User: What surface of the target does this nanobody cover?

Target, an actinomycete thioesterase: MRLDEVDVGPIPADHIDGNGHLSVRFIVEIAAHGAHEVLVACGLTDARRASTHQGVFTAEHHLVYLSEMRVDSDLGVYVRILDRSSRAVILLAFVVDRTRRRVTTVLRTVVVSVDLTTRRARPFAPEVAREIDRVMRRHESLSWSPPFPRWGRLSGSRRRRWRRRIAGGLL

Starting nanobody: QVQLQESGGGLVQPGGSLRLSCAASGSIDSITILGWYRQAPGKQREPVAISISEGYLDYAEPVKGRFTISRDNAQNKVYLQMNSLKPEDTAVYYCWLYNFATGRQSWGQGTQVTVSS

Predicted complex (target, then binder):
Amino acid sequence: MRLDEVDVGPIPADHIDGNGHLSVRFIVEIAAHGAHEVLVACGLTDARRASTHQGVFTAEHHLVYLSEMRVDSDLGVYVRILDRSSRAVILLAFVVDRTRRRVTTVLRTVVVSVDLTTRRARPFAPEVAREIDRVMRRHESLSWSPPFPRWGRLSGSRRRRWRRRIAGGLL
Amino acid sequence: QVQLQESGGGLVQPGGSLRLSCAASGSIDSITILGWYRQAPGKQREPVAISISEGYLDYAEPVKGRFTISRDNAQNKVYLQMNSLKPEDTAVYYCWLYNFATGRQSWGQGTQVTVSS
Repeated sequence: MRLDEVDVGPIPADHIDGNGHLSVRFIVEIAAHGAHEVLVACGLTDARRASTHQGVFTAEHHLVYLSEMRVDSDLGVYVRILDRSSRAVILLAFVVDRTRRRVTTVLRTVVVSVDLTTRRARPFAPEVAREIDRVMRRHESLSWSPPFPRWGRLSGSRRRRWRRRIAGGLL
Repeated sequence: QVQLQESGGGLVQPGGSLRLSCAASGSIDSITILGWYRQAPGKQREPVAISISEGYLDYAEPVKGRFTISRDNAQNKVYLQMNSLKPEDTAVYYCWLYNFATGRQSWGQGTQVTVSS
């Protein structure tokens, strides 16, 4: 059983920094795109957004950069769903340099389900929630957990705190 | 599939030290996440230490400052240096890895650590 993999597209020239390395902007973009694509696979599609006004809002990114990335590398993004509440989901995305054989970046992202007409948090649609849970169970079958609360499952108090903050807008 | 074998466990007094070793039957390199987990009697297996690449190390709060994970990619070995051991550290310790290239994970058989006064 393996994490969900997302292919990285061609590297635009404006994403090369003055040292000839991939820019931080591009690294954030591919990591976040990978997390988004996993949620699309769970049913958070453009079609659902258009017909139901259910969208997403990125509430939090935590990034760790472990090594520089080179333009000539074959890159992969590998995604794990860690936990969810009725209105939020936590994902971990690993950016992997397959050419140099190293993990270069780790992204922890919190994504909130929102109603695009009211611009307030809303529960995931039941079918989306079921797909998120199915994918999360598949990821948990890897028999490893992130070792620490800041990377892993929402605790009871953190789940309540996150829900209140996101749902109220101004906690 | 990579096989893992732990060694170095045993009986030790509080305040003592042990170094656990884990031999891998295949290549480990920086595309591999490495970890140590432990399971005390009657409890769920819990993470102790994780290594993502050579540059990122993280630890469970109860072991911070006392335990150190390290890796020797050339010899396909993972280590856990355990210092200032406490009775609460008594558990079976498991080596674990995940390889992004293969998408596979492996667990060792476990090694018993007993800290007793």

Expert: It covers strands bearing the target's hydrophobic Y78, F94, V96 and V103 beside positively charged R101 and R102, plus a loop running through L142, W144 and P147. Numbering is sequential along each chain, not an antibody scheme. All structures and binding outcomes here are computed predictions, not measurements. Each design is compared with the parent sequence, meaning the best so far.

User: I'm worried F100M might wreck binding. Should I be?

Expert: Yes, binding is predicted to worsen. In the binder's CDR3, F100 rests against target Y78, F94, V96 and V103. Methionine keeps only the first two, and binder I52 loses target L66. A flexible chain may fill this patch less well, so the parent sequence stays.

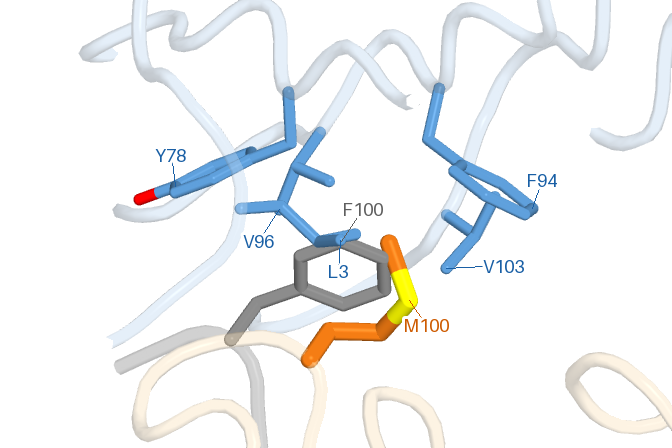
F100M near target Y78, F94, V96 and V103, with the old side chain gray, the new one orange and target residues blue. Dashes in these pictures mark polar contacts in a single prediction; the description keeps to bonds found in a majority of the models.

User: Is S53W likely to strengthen binding?

Expert: No, it is predicted to weaken it greatly. S53 in CDR2 only grazes target L66, R102 and V103. With tryptophan, the binder cannot be placed reliably, perhaps because the ring has no room. Serine stays.

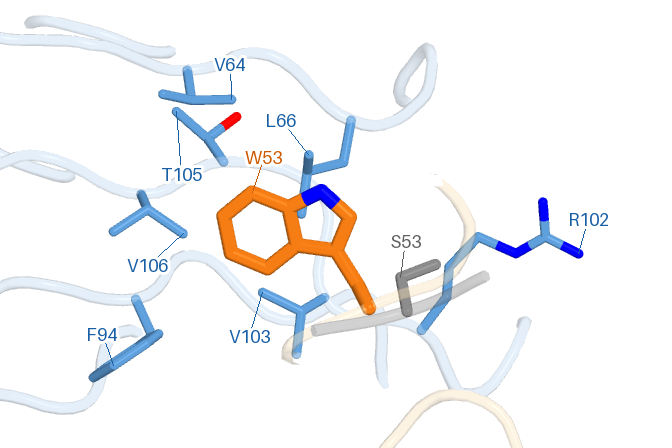
S53W laid onto the parent's pose, near target L66, R102 and V103.

User: Is S30W+Y98L predicted to strengthen or weaken binding?

Expert: Predicted to weaken it. In CDR1, position 30 trades its contact with target R102 and backbone hydrogen bond to V103 for contacts with target R98 and R101. In CDR3, position 98 leaves target L3 and L142 for W144. The whole binder shifts, and neither substitution can be blamed alone. Both are dropped.

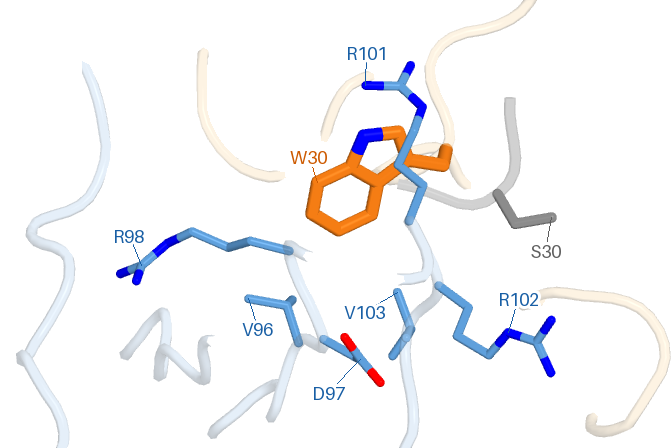
S30W near target R98, R101, R102 and V103.

User: Describe the predicted binding consequence of D29G+Y59W.

Expert: Decline. Glycine removes the salt bridge from CDR1's D29 to target R101, and binder S30 loses target R102. Position 59 in CDR2 makes no lasting contact either way. The lost charge pair is a plausible cause, though it is not isolated. Neither substitution is kept.

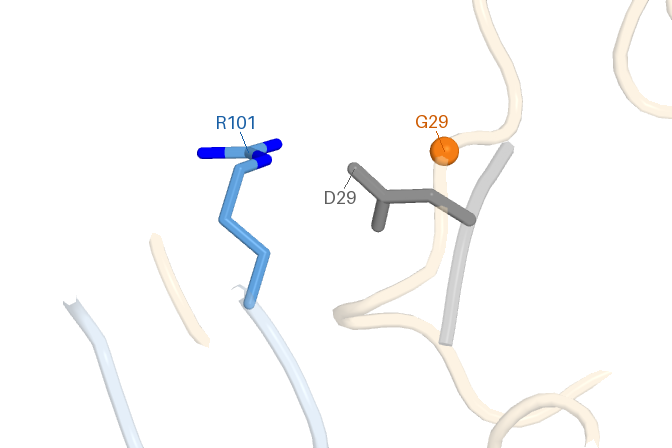
D29G beside target R101.

User: Is F100I+A101V worse at binding than the parent sequence?

Expert: No, it is predicted to be better. In CDR3, I100 holds target Y78 and F94 but gives up V96 and V103. Binder A101 only brushes target R2 and R101, whereas valine settles against Y78. Binder I31 also trades target V96 for R102. Two branched hydrophobic side chains may suit the aromatic patch, though their shares cannot be separated. This becomes the parent sequence.

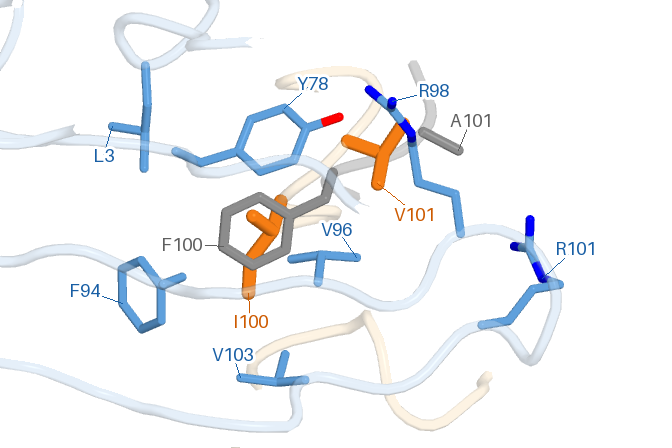
F100I+A101V near target Y78, F94, V96 and R101.

User: Characterise the effect of I33L on binding.

Expert: Neutral: predicted binding is about the same. Both isomers at this CDR1 position touch target F94 and W144, as suits their similar size and hydrophobicity. Isoleucine stays.

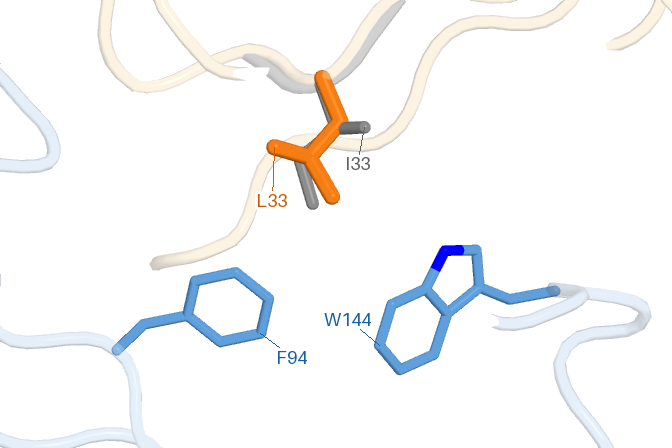
I33L beside target F94 and W144.

User: Should I worry that S30D might wreck binding?

Expert: No, it is expected to enhance it. Aspartate keeps serine's contact with target R102, and the backbone hydrogen bond to target V103, seen in the starting design, returns. A negative charge probably suits the neighbouring arginines. D30 joins the parent sequence.

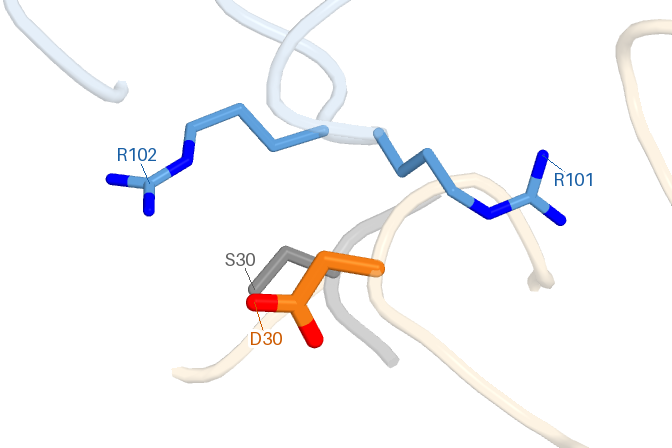
S30D beside target R101 and R102.

User: Is D58K likely to strengthen binding?

Expert: No, the prediction is weaker binding. D58 in CDR2 hydrogen-bonds to target W144 and lies against P147. Lysine touches target P147 and F148 but loses that bond, while binder Y37 gains one to the backbone of target S145. The exchange apparently does not pay, and aspartate stays.

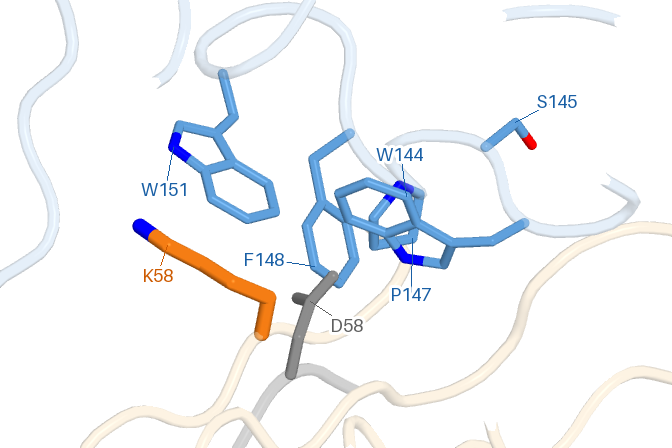
D58K near target W144, P147 and F148.

User: Does D58S strengthen or weaken binding?

Expert: It is predicted to weaken it. Serine hydrogen-bonds to the backbone of target P147 instead of W144. Other contacts form along that loop, but binder D29 and Y98 stop packing against target R101 and L3, respectively. Those losses may outweigh the gains, and the parent sequence stands.

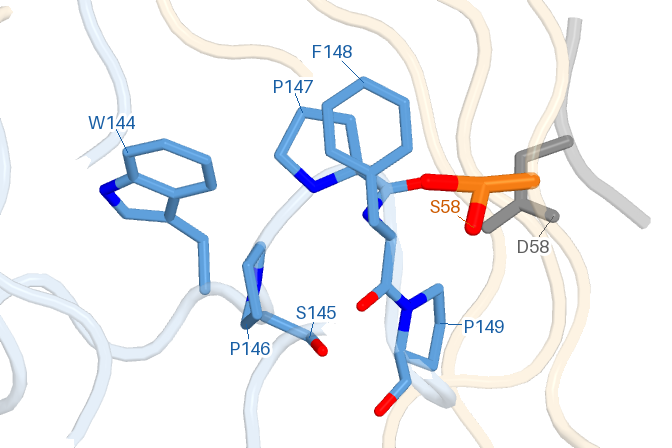
D58S near target W144, S145 and P147.

User: What is predicted for binding with Y56S+G103S?

Expert: Decline, and a large one. The ring of Y56 in CDR2 spans target V64, L66, V106 and W144, whereas serine scarcely reaches L66. Binder position 103, in CDR3, makes only glancing contacts before and after, and the pose shifts. Losing the ring plausibly hurts, but so might losing glycine. Both substitutions are dropped.

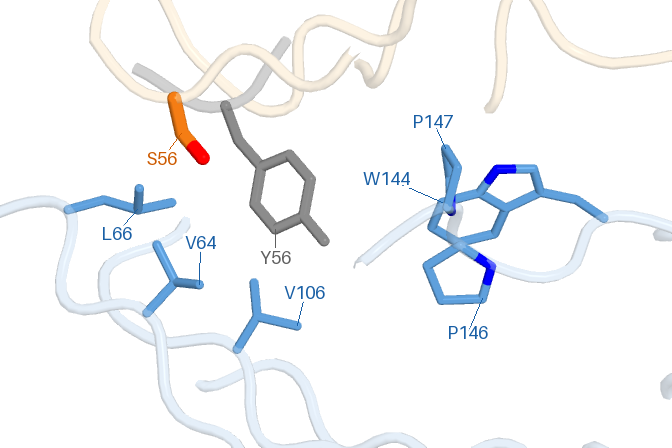
Y56S near target V64, L66, V106 and W144.

User: Is V101W worse at binding than the parent sequence?

Expert: Yes, it is modelled as worse. Valine sits against target Y78, but tryptophan lies against target R98 instead. Binder I31 also loses target R102, and binder Y98 loses L3. The large ring may not fit where valine does, so valine stays.

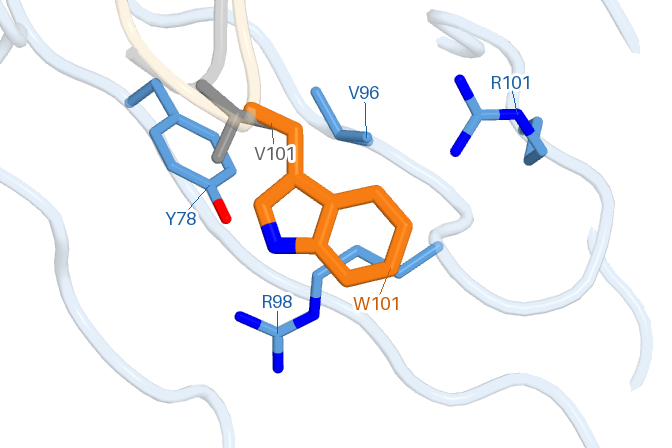
V101W near target Y78 and R98.

User: Characterise the effect of G103V on binding.

Expert: Unfavourable: predicted binding suffers badly. Glycine skims target R2 and S141, and valine skims L3 and R80, so direct contacts explain little. The pose shifts and binder Y98 loses target L3, suggesting that CDR3 needs glycine's small size or backbone freedom. Glycine stays.

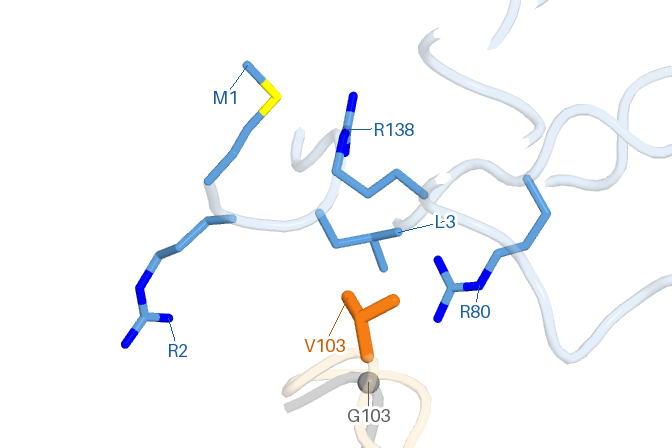
G103V near target R2, L3 and R80.

User: I'm worried I100W might wreck binding. Should I be?

Expert: Yes, binding is predicted to worsen sharply. Isoleucine fits against target Y78 and F94, while the tryptophan design has no dependable pose. Since phenylalanine is accommodated in the starting design, the trouble is probably bulk rather than aromaticity. Isoleucine stays.

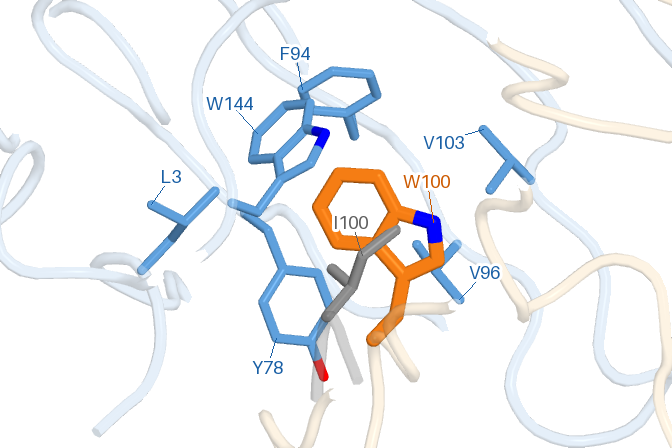
I100W near target Y78, F94 and V96.

User: Is I33K likely to strengthen binding?

Expert: No, it is expected to weaken it severely. Isoleucine contacts target F94, and with lysine no convincing complex emerges. Burying a charge against that ring is probably costly, which fits the tolerance for leucine. The parent sequence is unchanged.

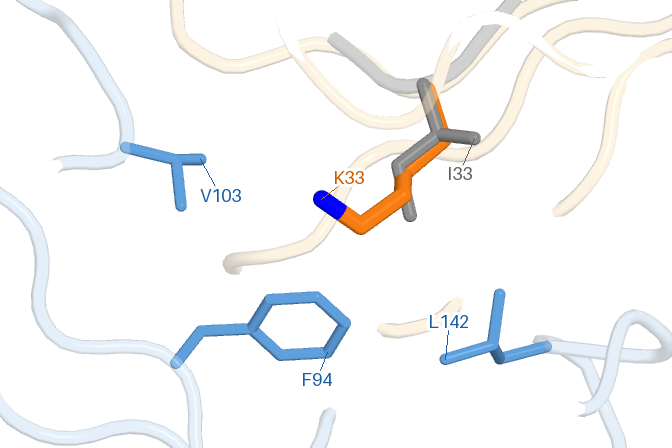
I33K laid onto the parent's pose, near target F94, V103 and L142.

User: Is D30K predicted to strengthen or weaken binding?

Expert: Predicted to weaken it. Aspartate's packing against target R102 and backbone bond to V103 give way to a positive charge close to R102. Repulsion is the likely reason, consistent with aspartate's advantage over serine. Aspartate stays.

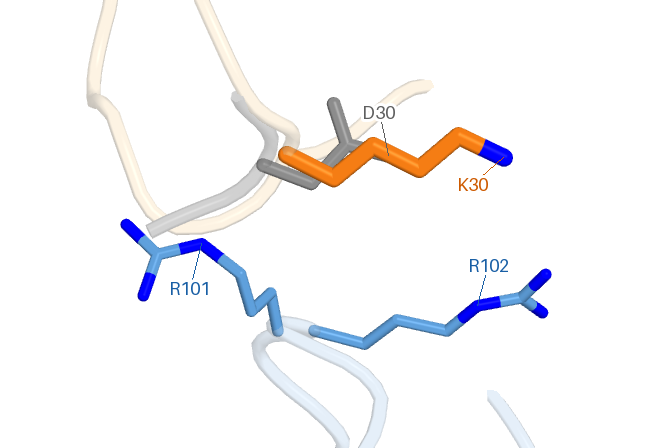
D30K beside target R101 and R102.

User: Give a verdict on the computed effect of S53D on binding.

Expert: Decline. Both residues hardly meet target L66, so local contacts do not explain it. Elsewhere, binder I52 and I100 gain packing against target L66 and V103, while binder D29 and Y98 lose theirs against R101 and L3. Serine stays.

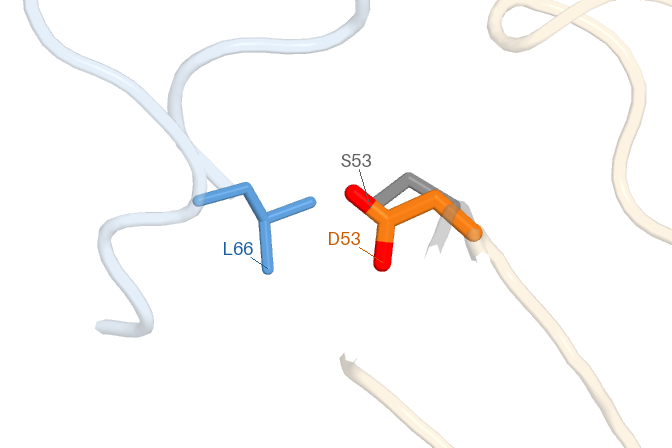
S53D beside target L66.

User: Is D58L worse at binding than the parent sequence?

Expert: No, it is predicted to be about equivalent. Leucine loses the hydrogen bond to target W144, keeps P147 and adds F148. Hydrophobic packing may compensate, whereas lysine reaches the same residues carrying a charge and serine offers little surface. Aspartate stays.

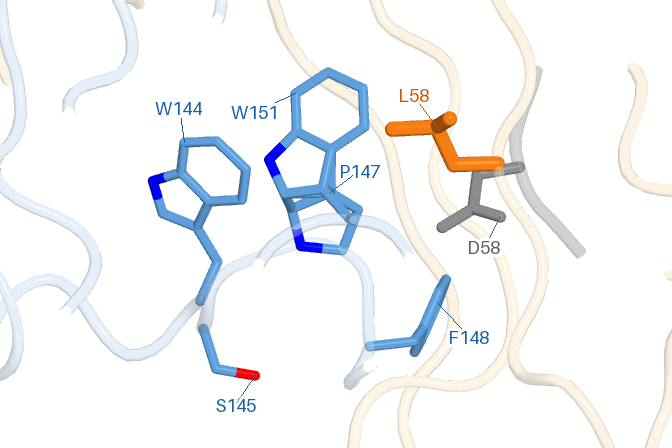
D58L near target W144, P147 and F148.

User: Characterise the effect of Y98V on binding.

Expert: Unfavourable: predicted binding drops steeply. Tyrosine reaches target L3, S141 and L142, while valine contacts only W144, and the binder's contacts around target P147 rearrange. Valine seems too short to bridge the target's N-terminus and this loop. Tyrosine stays.

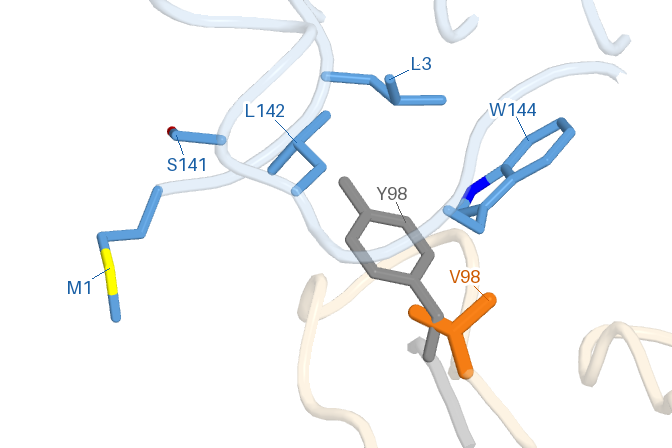
Y98V near target L3, S141, L142 and W144.

User: Which design is best overall?

Expert: The one carrying S30D+F100I+A101V. It is predicted to bind far better than the start, with a confidently modelled interface.

Final sequence: QVQLQESGGGLVQPGGSLRLSCAASGSIDDITILGWYRQAPGKQREPVAISISEGYLDYAEPVKGRFTISRDNAQNKVYLQMNSLKPEDTAVYYCWLYNIVTGRQSWGQGTQVTVSS

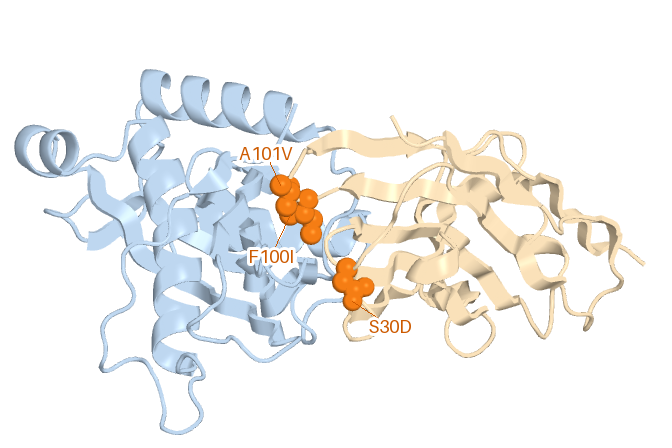
The whole final complex, with the target pale blue, the binder pale orange and the side chains of S30D+F100I+A101V as orange spheres.

User: What does this target want from a binder?

Expert: The predictions favour acidic residues at binder positions 29 and 30, facing target R101 and R102, with binder I31 packed alongside. The target's Y78 and F94 patch suits medium-sized, branched hydrophobic residues: isoleucine or leucine at binder position 33, and I100 together with V101.

The favoured design also keeps two broad tyrosine contacts, binder Y56 across target V64, L66, V106 and W144, and binder Y98 across target L3, S141 and L142. Binder position 58 accepts aspartate or leucine, while S53 and G103 are best left alone despite their sparse contacts.

On the binder, the predictions argue against lysine at 30, 33 or 58, tryptophan at 53, 100 or 101, and valine at 98 or 103. Aspartate at 53, serine at 58 and methionine at 100 are also disfavoured.